# Reading a nanobody interface on a DUF86 protein

The target is a DUF86 domain-containing protein from the Terrabacteria group, possibly one domain of a longer chain, and the binder is a nanobody. All structures and binding effects here are model predictions, and experiments might show otherwise.

Target sequence: MNERIRSILEHILEDAKDIIAFSQAVGTLEELRKNSLVKKGVVMSLLNIGELASKLPSEFTGEHSQVPWRSMVGMRNFAAHGYHIMNLEIVWDTAQTAIPELIDFIEDILKKGN

Starting nanobody: EVQLVESGGGLVQPGGSLRLSCVGSGRNFNSYSMGWYRQAPGQEPEFLARISSLGRTRYADSVKGRFTISRDLAKSTVYLQMDYLKPEDTAVYYCNALLPFTNEEAWGQGTQVTVSS

In silico complex, binder last:
Amino acid sequence: MNERIRSILEHILEDAKDIIAFSQAVGTLEELRKNSLVKKGVVMSLLNIGELASKLPSEFTGEHSQVPWRSMVGMRNFAAHGYHIMNLEIVWDTAQTAIPELIDFIEDILKKGN
Amino acid sequence: EVQLVESGGGLVQPGGSLRLSCVGSGRNFNSYSMGWYRQAPGQEPEFLARISSLGRTRYADSVKGRFTISRDLAKSTVYLQMDYLKPEDTAVYYCNALLPFTNEEAWGQGTQVTVSS
């Protein structure tokens, strides 16, 4: 695997794991609504994930199409405008279901790519 | 555009069971995270269960152990198996679709569940 791609994937994994830790710290969507610090942490991490995904070559993302790369890149636009316009129900679902799945995919890719 | 149609609601006695179905249509339906919510009159909507496109599930504490969400990707259908029903489970049940990493959301029209002796 290309070292640049590996580095991008490792940073995505780091930000994804941060989202898990942040969401676990509040435990529920209702507590997330009340915690500006955690909301900002999750939003910034989503922004970084989207930015990093945008740097992956199309051949690579095409070979791993089970990952929603295009949606992740698009999320950057919402994250860049801040949490004021984001649907927190969707943010919470992304953190609780999609992020764990992304972590599993990235770890599998890194394991196979040596 | 994702469209959702719920069915399977009805009248059931306490301790009984029902299985709700949500048939989805539209481009990329199988990529959506699917969920069930309910709303009793005068109450805020309540999250019940959610299932990802890959089968990862999560449940509200209020229904964990009694309700089971599942999906059949070939039939574009999501199910909510509800066991040991109680009068407080009486509500309109809604199917919901969310596309992860987006703002795309869709709701069904709802199906009435009434638990009464």

Residues are numbered sequentially along each chain, with no antibody numbering scheme.

The starting design sits on a mostly helical surface. From CDR1 and CDR2, the binder's Ser33, Arg50 and Arg58 converge on the target's Asp93. Its Ser52 and Leu54 meet the target's Glu101, and its Arg56 pairs with the target's Asp104. From CDR3, Phe101 nestles among largely nonpolar target residues, while framework Tyr37 hydrogen-bonds to the target's Glu89. This is the current lead, against which substitutions in the binder are compared until another design replaces it.

## Design 1: R58K and N103M

Against the current lead, R58K with N103M is computed to be negative for binding. In the lead, Arg58 forms a salt bridge with the target's Asp93 and leans on Gln96, while the binder's Asn103, in CDR3, rests against the target's Phe78. The variant cannot be placed reliably, and neither substitution can be blamed alone. Both are dropped.

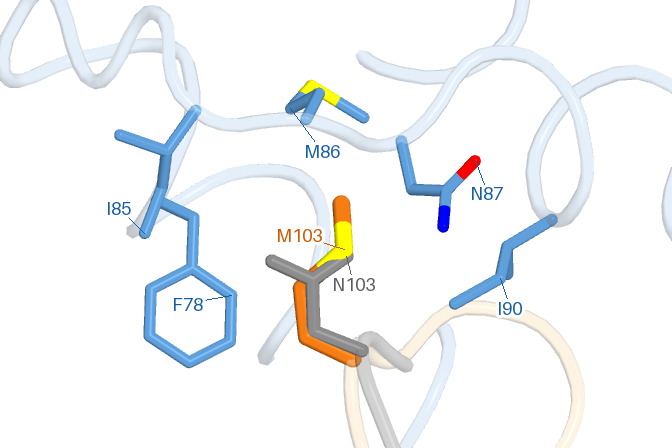
N103M, with the old side chain in gray, the new one in orange, and target residues including Phe78, Met86 and Asn87 in blue. The close-ups each come from a single predicted structure, whose polar contacts are dashed; a bond that most other predictions lack is treated as absent in the text.

## Design 2: R56H

The R56H variant is predicted to be a weaker binder than the current lead. Arg56 lies along the target's Pro100 and reaches Asp104, whereas histidine only grazes Glu101. A shorter, mostly neutral side chain probably cannot cover the same ground, and arginine stays.

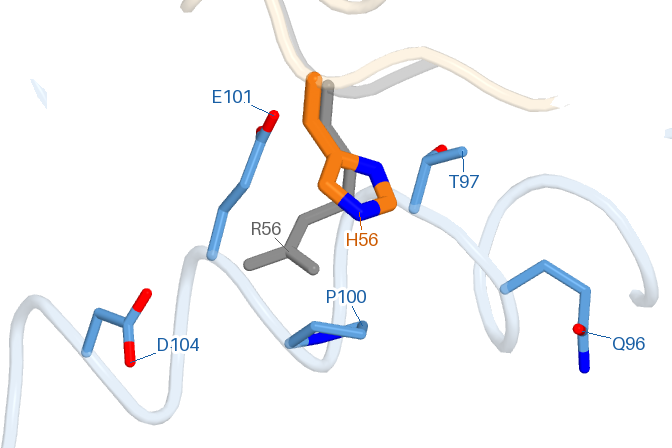
R56H near the target's Pro100, Glu101 and Asp104.

## Design 3: F101L

Given F101L, the model expects greatly diminished binding. The Phe101 ring contacts the target's Leu46, Pro68, Ser71, Met72, Thr94, Ala98 and Ile99, and its backbone hydrogen-bonds to Thr94. Leucine yields no dependable pose, suggesting that this pocket needs size and shape as well as hydrophobicity. Phenylalanine is retained.

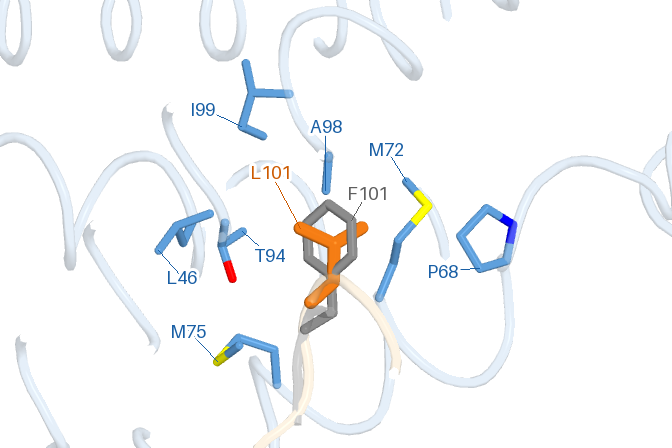
F101L among the target's Leu46, Pro68, Met72, Thr94 and Ile99.

## Design 4: S33L

In the modelled complex, the S33L variant binds more favorably than the current lead. Serine's hydrogen bond to the target's Asp93 gives way to leucine packing against Asp93 and Thr97, and the binder's Arg50 now touches Thr97 too. With arginines already serving the aspartate's charge, covering surface may be worth more than another polar bond. This becomes the current lead.

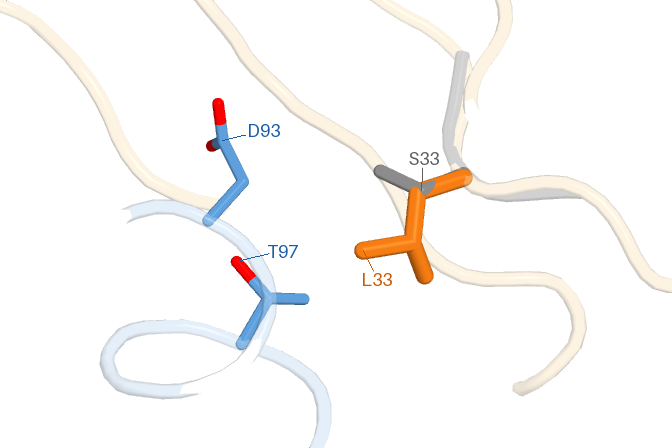
S33L beside the target's Asp93 and Thr97.

## Design 5: R56Y and R58E

After R56Y and R58E, the binder is predicted to suffer a large loss in affinity. Both substitutions remove salt-bridge partners, for the target's Asp104 and Asp93 respectively, and no trustworthy pose emerges. Glutamate could also repel Asp93, though the effects cannot be separated. Neither is kept.

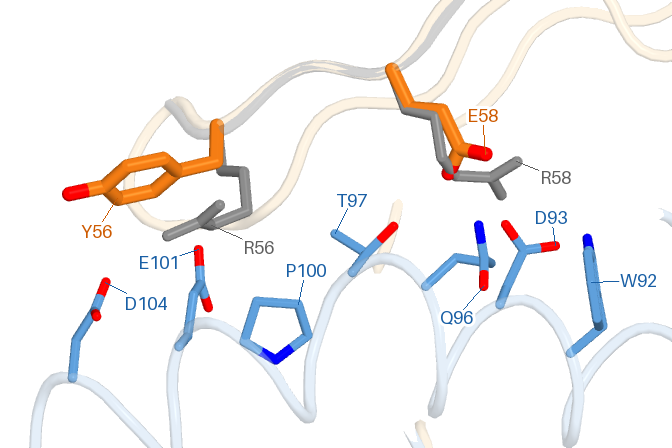
R56Y and R58E laid onto the earlier design's pose, near the target's Asp93, Gln96, Pro100 and Asp104.

## Design 6: L54F and L98I

The prediction for L54F with L98I is that binding goes up. In CDR2, Phe54 keeps leucine's contacts with the target's Glu101 and Phe105 and extends to Gln66. In CDR3, Ile98 meets the target's Ile90 and Asp93 just as leucine did. The ring's wider reach is a plausible explanation, but this pair does not isolate it. Both enter the current lead.

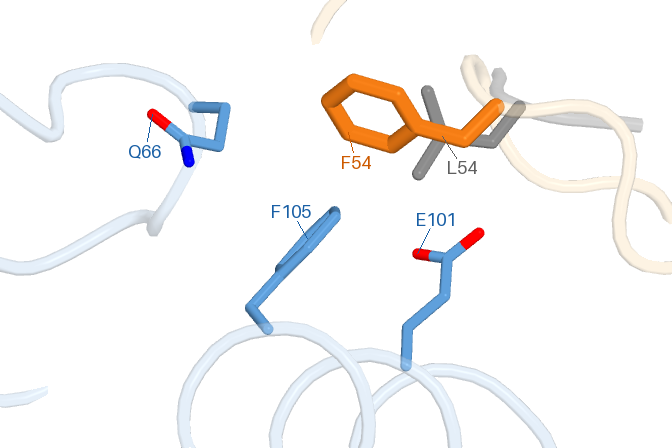
L54F beside the target's Gln66, Glu101 and Phe105.

## Design 7: R58K

R58K alone is computed to be strongly negative for binding. Lysine holds no lasting contact where arginine engaged the target's Asp93 and Gln96. The pose shifts: the binder's Ser31 and Ser53 pick up the target's Pro68 and Gln66, while its Arg50 loses the Asp93 salt bridge and its Leu33 leaves Thr97. Since the charge is unchanged, arginine's reach and broad guanidinium group probably matter. Arg58 stays.

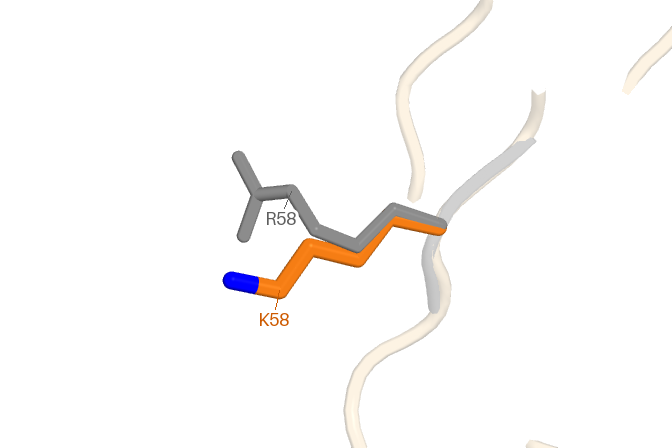
R58K with the old binder laid onto the new pose, where no target residue is close enough to be drawn.

## Design 8: L33S and F54L

The variant carrying L33S and F54L is predicted to be a much weaker binder than the current lead. Ser33 regains its hydrogen bond to the target's Asp93 but gives up Thr97, and Leu54 no longer reaches Gln66. The binder's Ile98 also loses contact with Asp93. Only L98I remains of the earlier substitutions, and it apparently cannot sustain the gains alone. Both reversions are rejected.

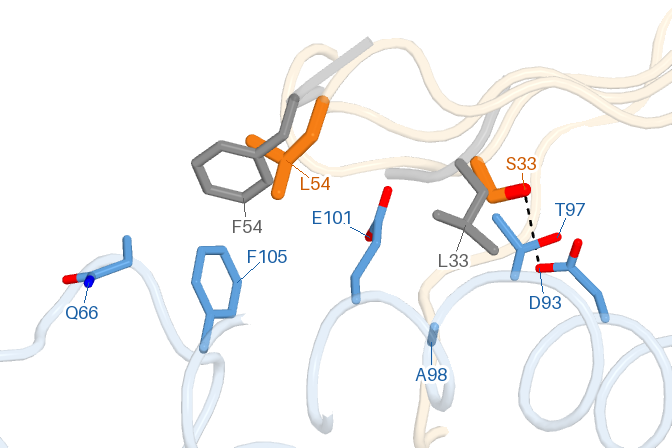
F54L and L33S near the target's Gln66, Asp93, Thr97, Glu101 and Phe105.

## Design 9: R50N

With R50N, the model expects sharply diminished binding. Arg50, in CDR2, forms a salt bridge with the target's Asp93 and lies against Thr97. The asparagine variant has no convincing placement, perhaps because a short, neutral amide can do neither job. The lead is unchanged.

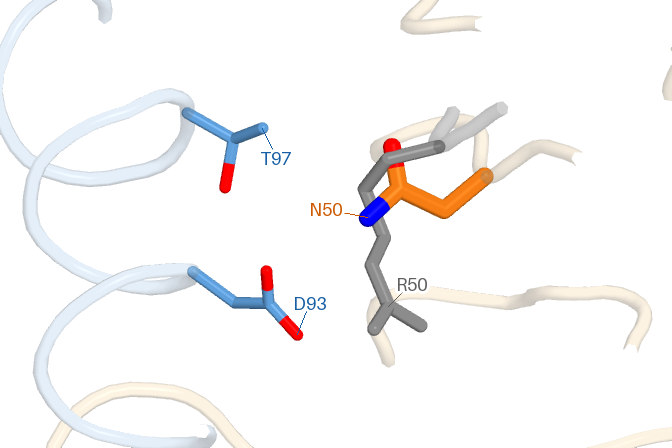
R50N beside the target's Asp93 and Thr97.

## Design 10: P100M

In the computed complex, the P100M variant binds far less favorably than the current lead. The binder's Pro100 touches the target's Ala98, and with methionine the pose becomes uncertain. So modest a contact hardly explains the loss; proline may also stiffen CDR3 and present the neighboring Phe101. It is retained.

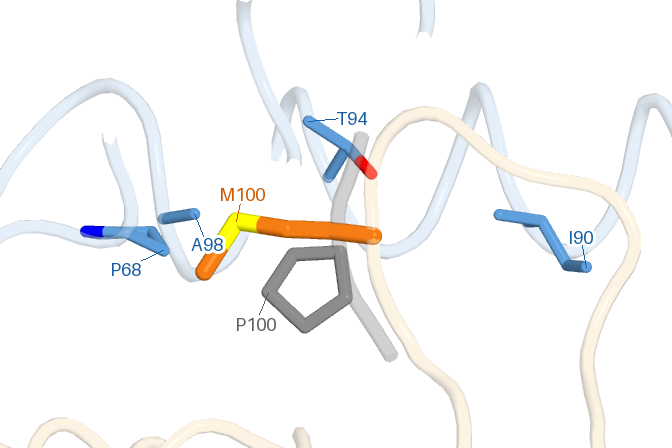
P100M near the target's Pro68, Ile90, Thr94 and Ala98.

## Design 11: S52G

After S52G, the binder is expected to show a large gain in affinity over the current lead. Serine's hydrogen bond to the target's Glu101 disappears, and glycine merely brushes Thr97 and Glu101. However, the backbones of the binder's Ser53 and Phe54 now hydrogen-bond to Glu101, and its Leu33 reaches the target's Ala98.

Removing the side chain probably lets CDR2 settle around the carboxylate. That seems to outweigh a few losses, including the binder's Arg56 contact with Thr97 and its Phe101 contact with Ala98. This becomes the current lead.

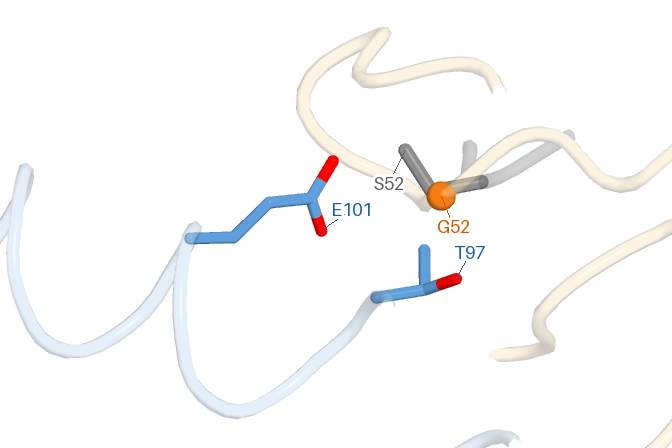
S52G beside the target's Thr97 and Glu101.

## Design 12: R56N

For R56N, predicted binding is down. In the current lead, Arg56 lies against the target's Pro100 and Glu101, with a backbone hydrogen bond to Glu101 and no salt bridge to Asp104. Asparagine preserves the Glu101 interactions but misses Pro100, and the binder's Thr102 loses the target's Ser71. As with histidine, insufficient reach is a likely cause, so arginine remains.

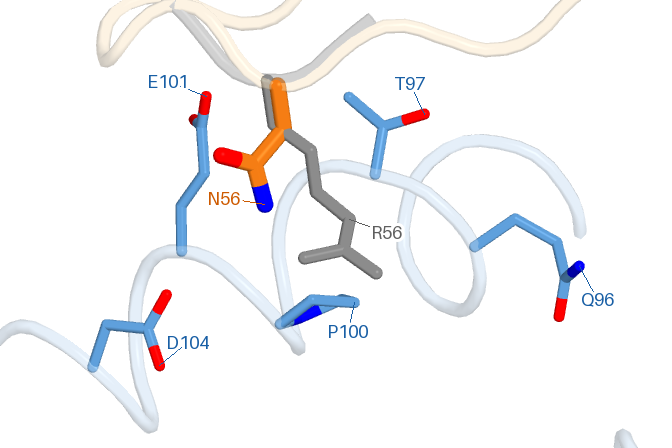
R56N near the target's Pro100, Glu101 and Asp104.

## Design 13: L33T

Relative to the current lead, L33T is computed to be strongly negative for binding. Leucine spans the target's Asp93, Thr97 and Ala98; threonine hydrogen-bonds to Asp93 and touches Thr97 but falls short of Ala98. CDR3 also loses contacts with the target's Thr94, Phe78 and Met86. Again a small hydroxyl side chain seems a poor trade for nonpolar coverage, and it is dropped.

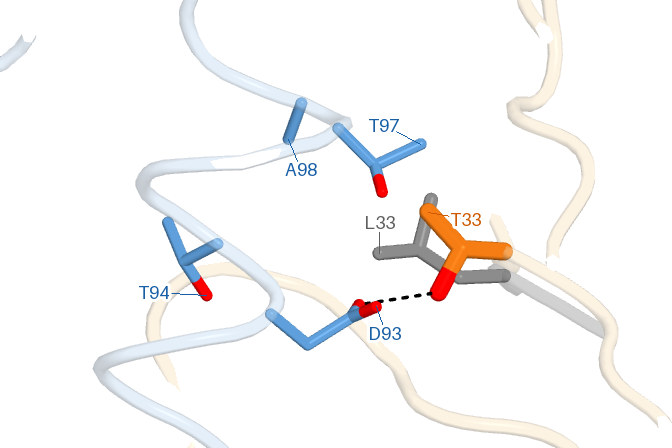
L33T near the target's Asp93, Thr97 and Ala98.

## Design 14: F101L

On this later background, F101L is predicted to make a far weaker binder. Leucine keeps the target's Leu46, Met72 and Thr94, including the backbone hydrogen bond, but loses Pro68, Ser71, Met75 and Ile99. The binder's Asn103 also lets go of the target's Ile85 and Met86. The pocket appears underfilled, and Phe101 stays.

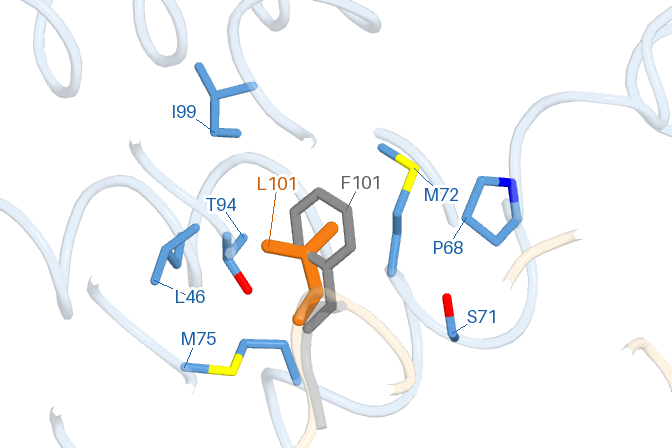
F101L among the target's Leu46, Pro68, Ser71, Met72, Met75, Thr94 and Ile99.

## Design 15: G52R

Given G52R, the model expects binding to fall steeply. Glycine barely meets the target's Thr97 and Glu101, and arginine leaves no reliable pose. Although its charge complements Glu101, its bulk probably obstructs the close approach of the CDR2 backbone. Glycine is kept.

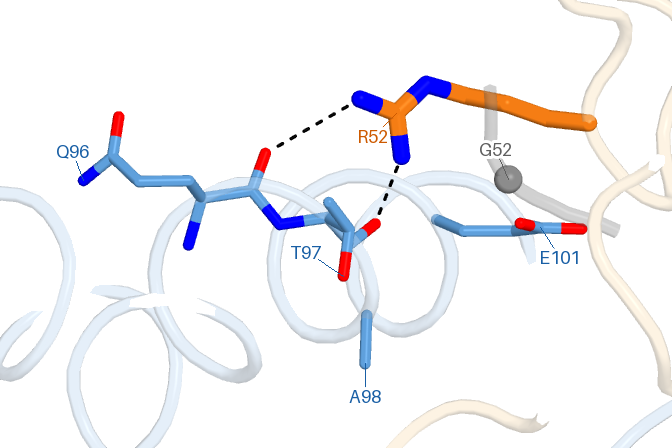
G52R near the target's Gln96, Thr97, Ala98 and Glu101.

## Design 16: L33R and F101S

In the model, the variant with L33R and F101S binds much less favorably than the current lead. Arginine replaces the leucine covering the target's Asp93, Thr97 and Ala98, while serine removes the ring from the pocket around Met72. No credible pose results. An emptied pocket could be enough, so this says little about Arg33 alone. Neither is adopted.

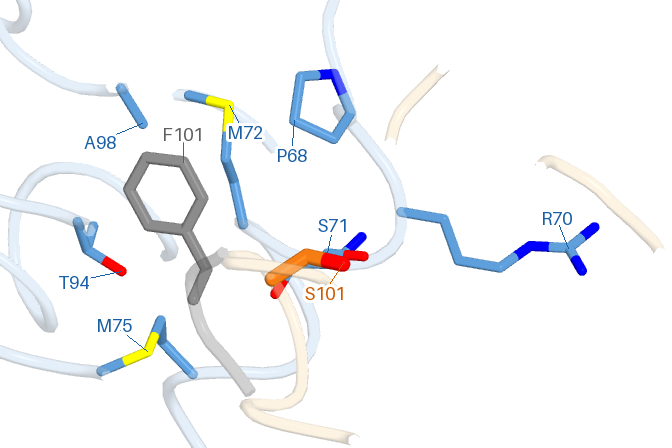
F101S laid onto the earlier design's pose, near the target's Pro68, Ser71, Met72, Met75 and Thr94.

## Design 17: L33D

After L33D, the binder is predicted to lose a great deal of affinity. Leucine's packing is replaced by a negative charge close to the target's Asp93 and Glu101, and the binder's Ser53 loses its backbone hydrogen bond to Glu101. Repulsion probably compounds the lost coverage. The lead stands.

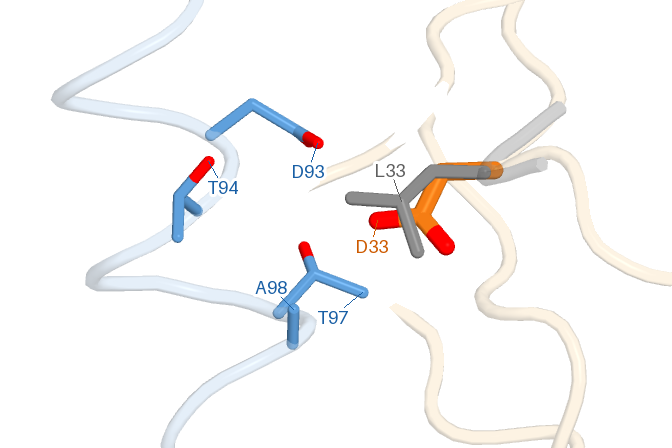
L33D near the target's Asp93, Thr97 and Ala98.

## Design 18: L33Y

The model's call for L33Y is that binding is sharply down. Tyrosine contacts the target's Thr97, Ala98 and Glu101 and hydrogen-bonds to Glu101, but abandons Asp93. The binder's Ser53 loses its own bond to Glu101, and CDR3 loses contacts with the target's Thr94 and Met86. The ring may be too large, competing with the CDR2 backbone for the glutamate. Leucine stays.

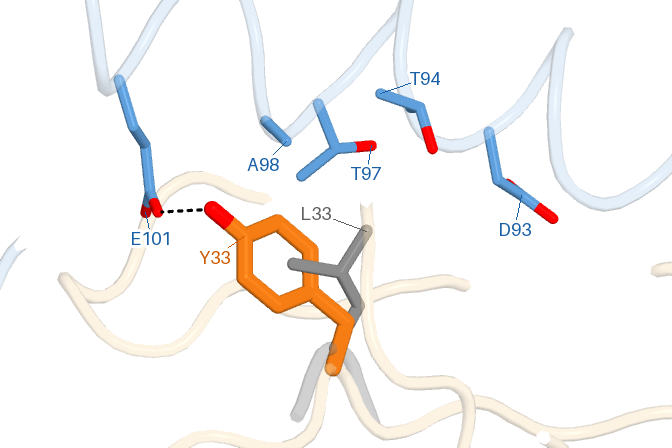
L33Y near the target's Asp93, Thr97, Ala98 and Glu101.

## What the target wants

The best design overall is design 11, carrying S33L, S52G, L54F and L98I. It is predicted to bind far better than the start, with a confidently modelled interface.

Final nanobody: EVQLVESGGGLVQPGGSLRLSCVGSGRNFNSYLMGWYRQAPGQEPEFLARIGSFGRTRYADSVKGRFTISRDLAKSTVYLQMDYLKPEDTAVYYCNAILPFTNEEAWGQGTQVTVSS

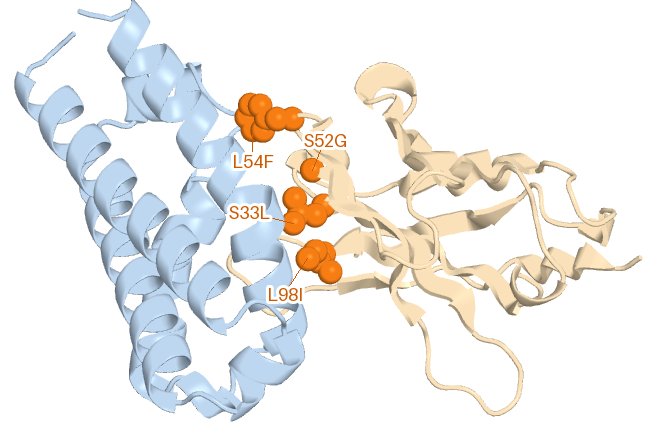
The final complex, with the target in pale blue, the binder in pale orange and side chains that differ from the start as orange spheres.

The predictions favor phenylalanine at binder position 101, filling the target's pocket around Leu46, Met72, Met75 and Ile99, with proline just before it. They favor arginines at binder positions 50 and 58 for the target's Asp93, and a medium-sized nonpolar leucine at 33 across Asp93, Thr97 and Ala98.

The target's Glu101 appears best served by the backbone of binder residues 53 to 56, with glycine making room at 52 and a long arginine at 56 reaching the target's Pro100. The binder's Phe54 and Ile98 are favored as a pair, with their separate contributions unresolved.

The predictions argue against shrinking the binder's Phe101, replacing its Pro100 or its interface arginines (even Arg58 with lysine), adding a side chain at 52, or placing a small polar, acidic or bulky aromatic residue at 33.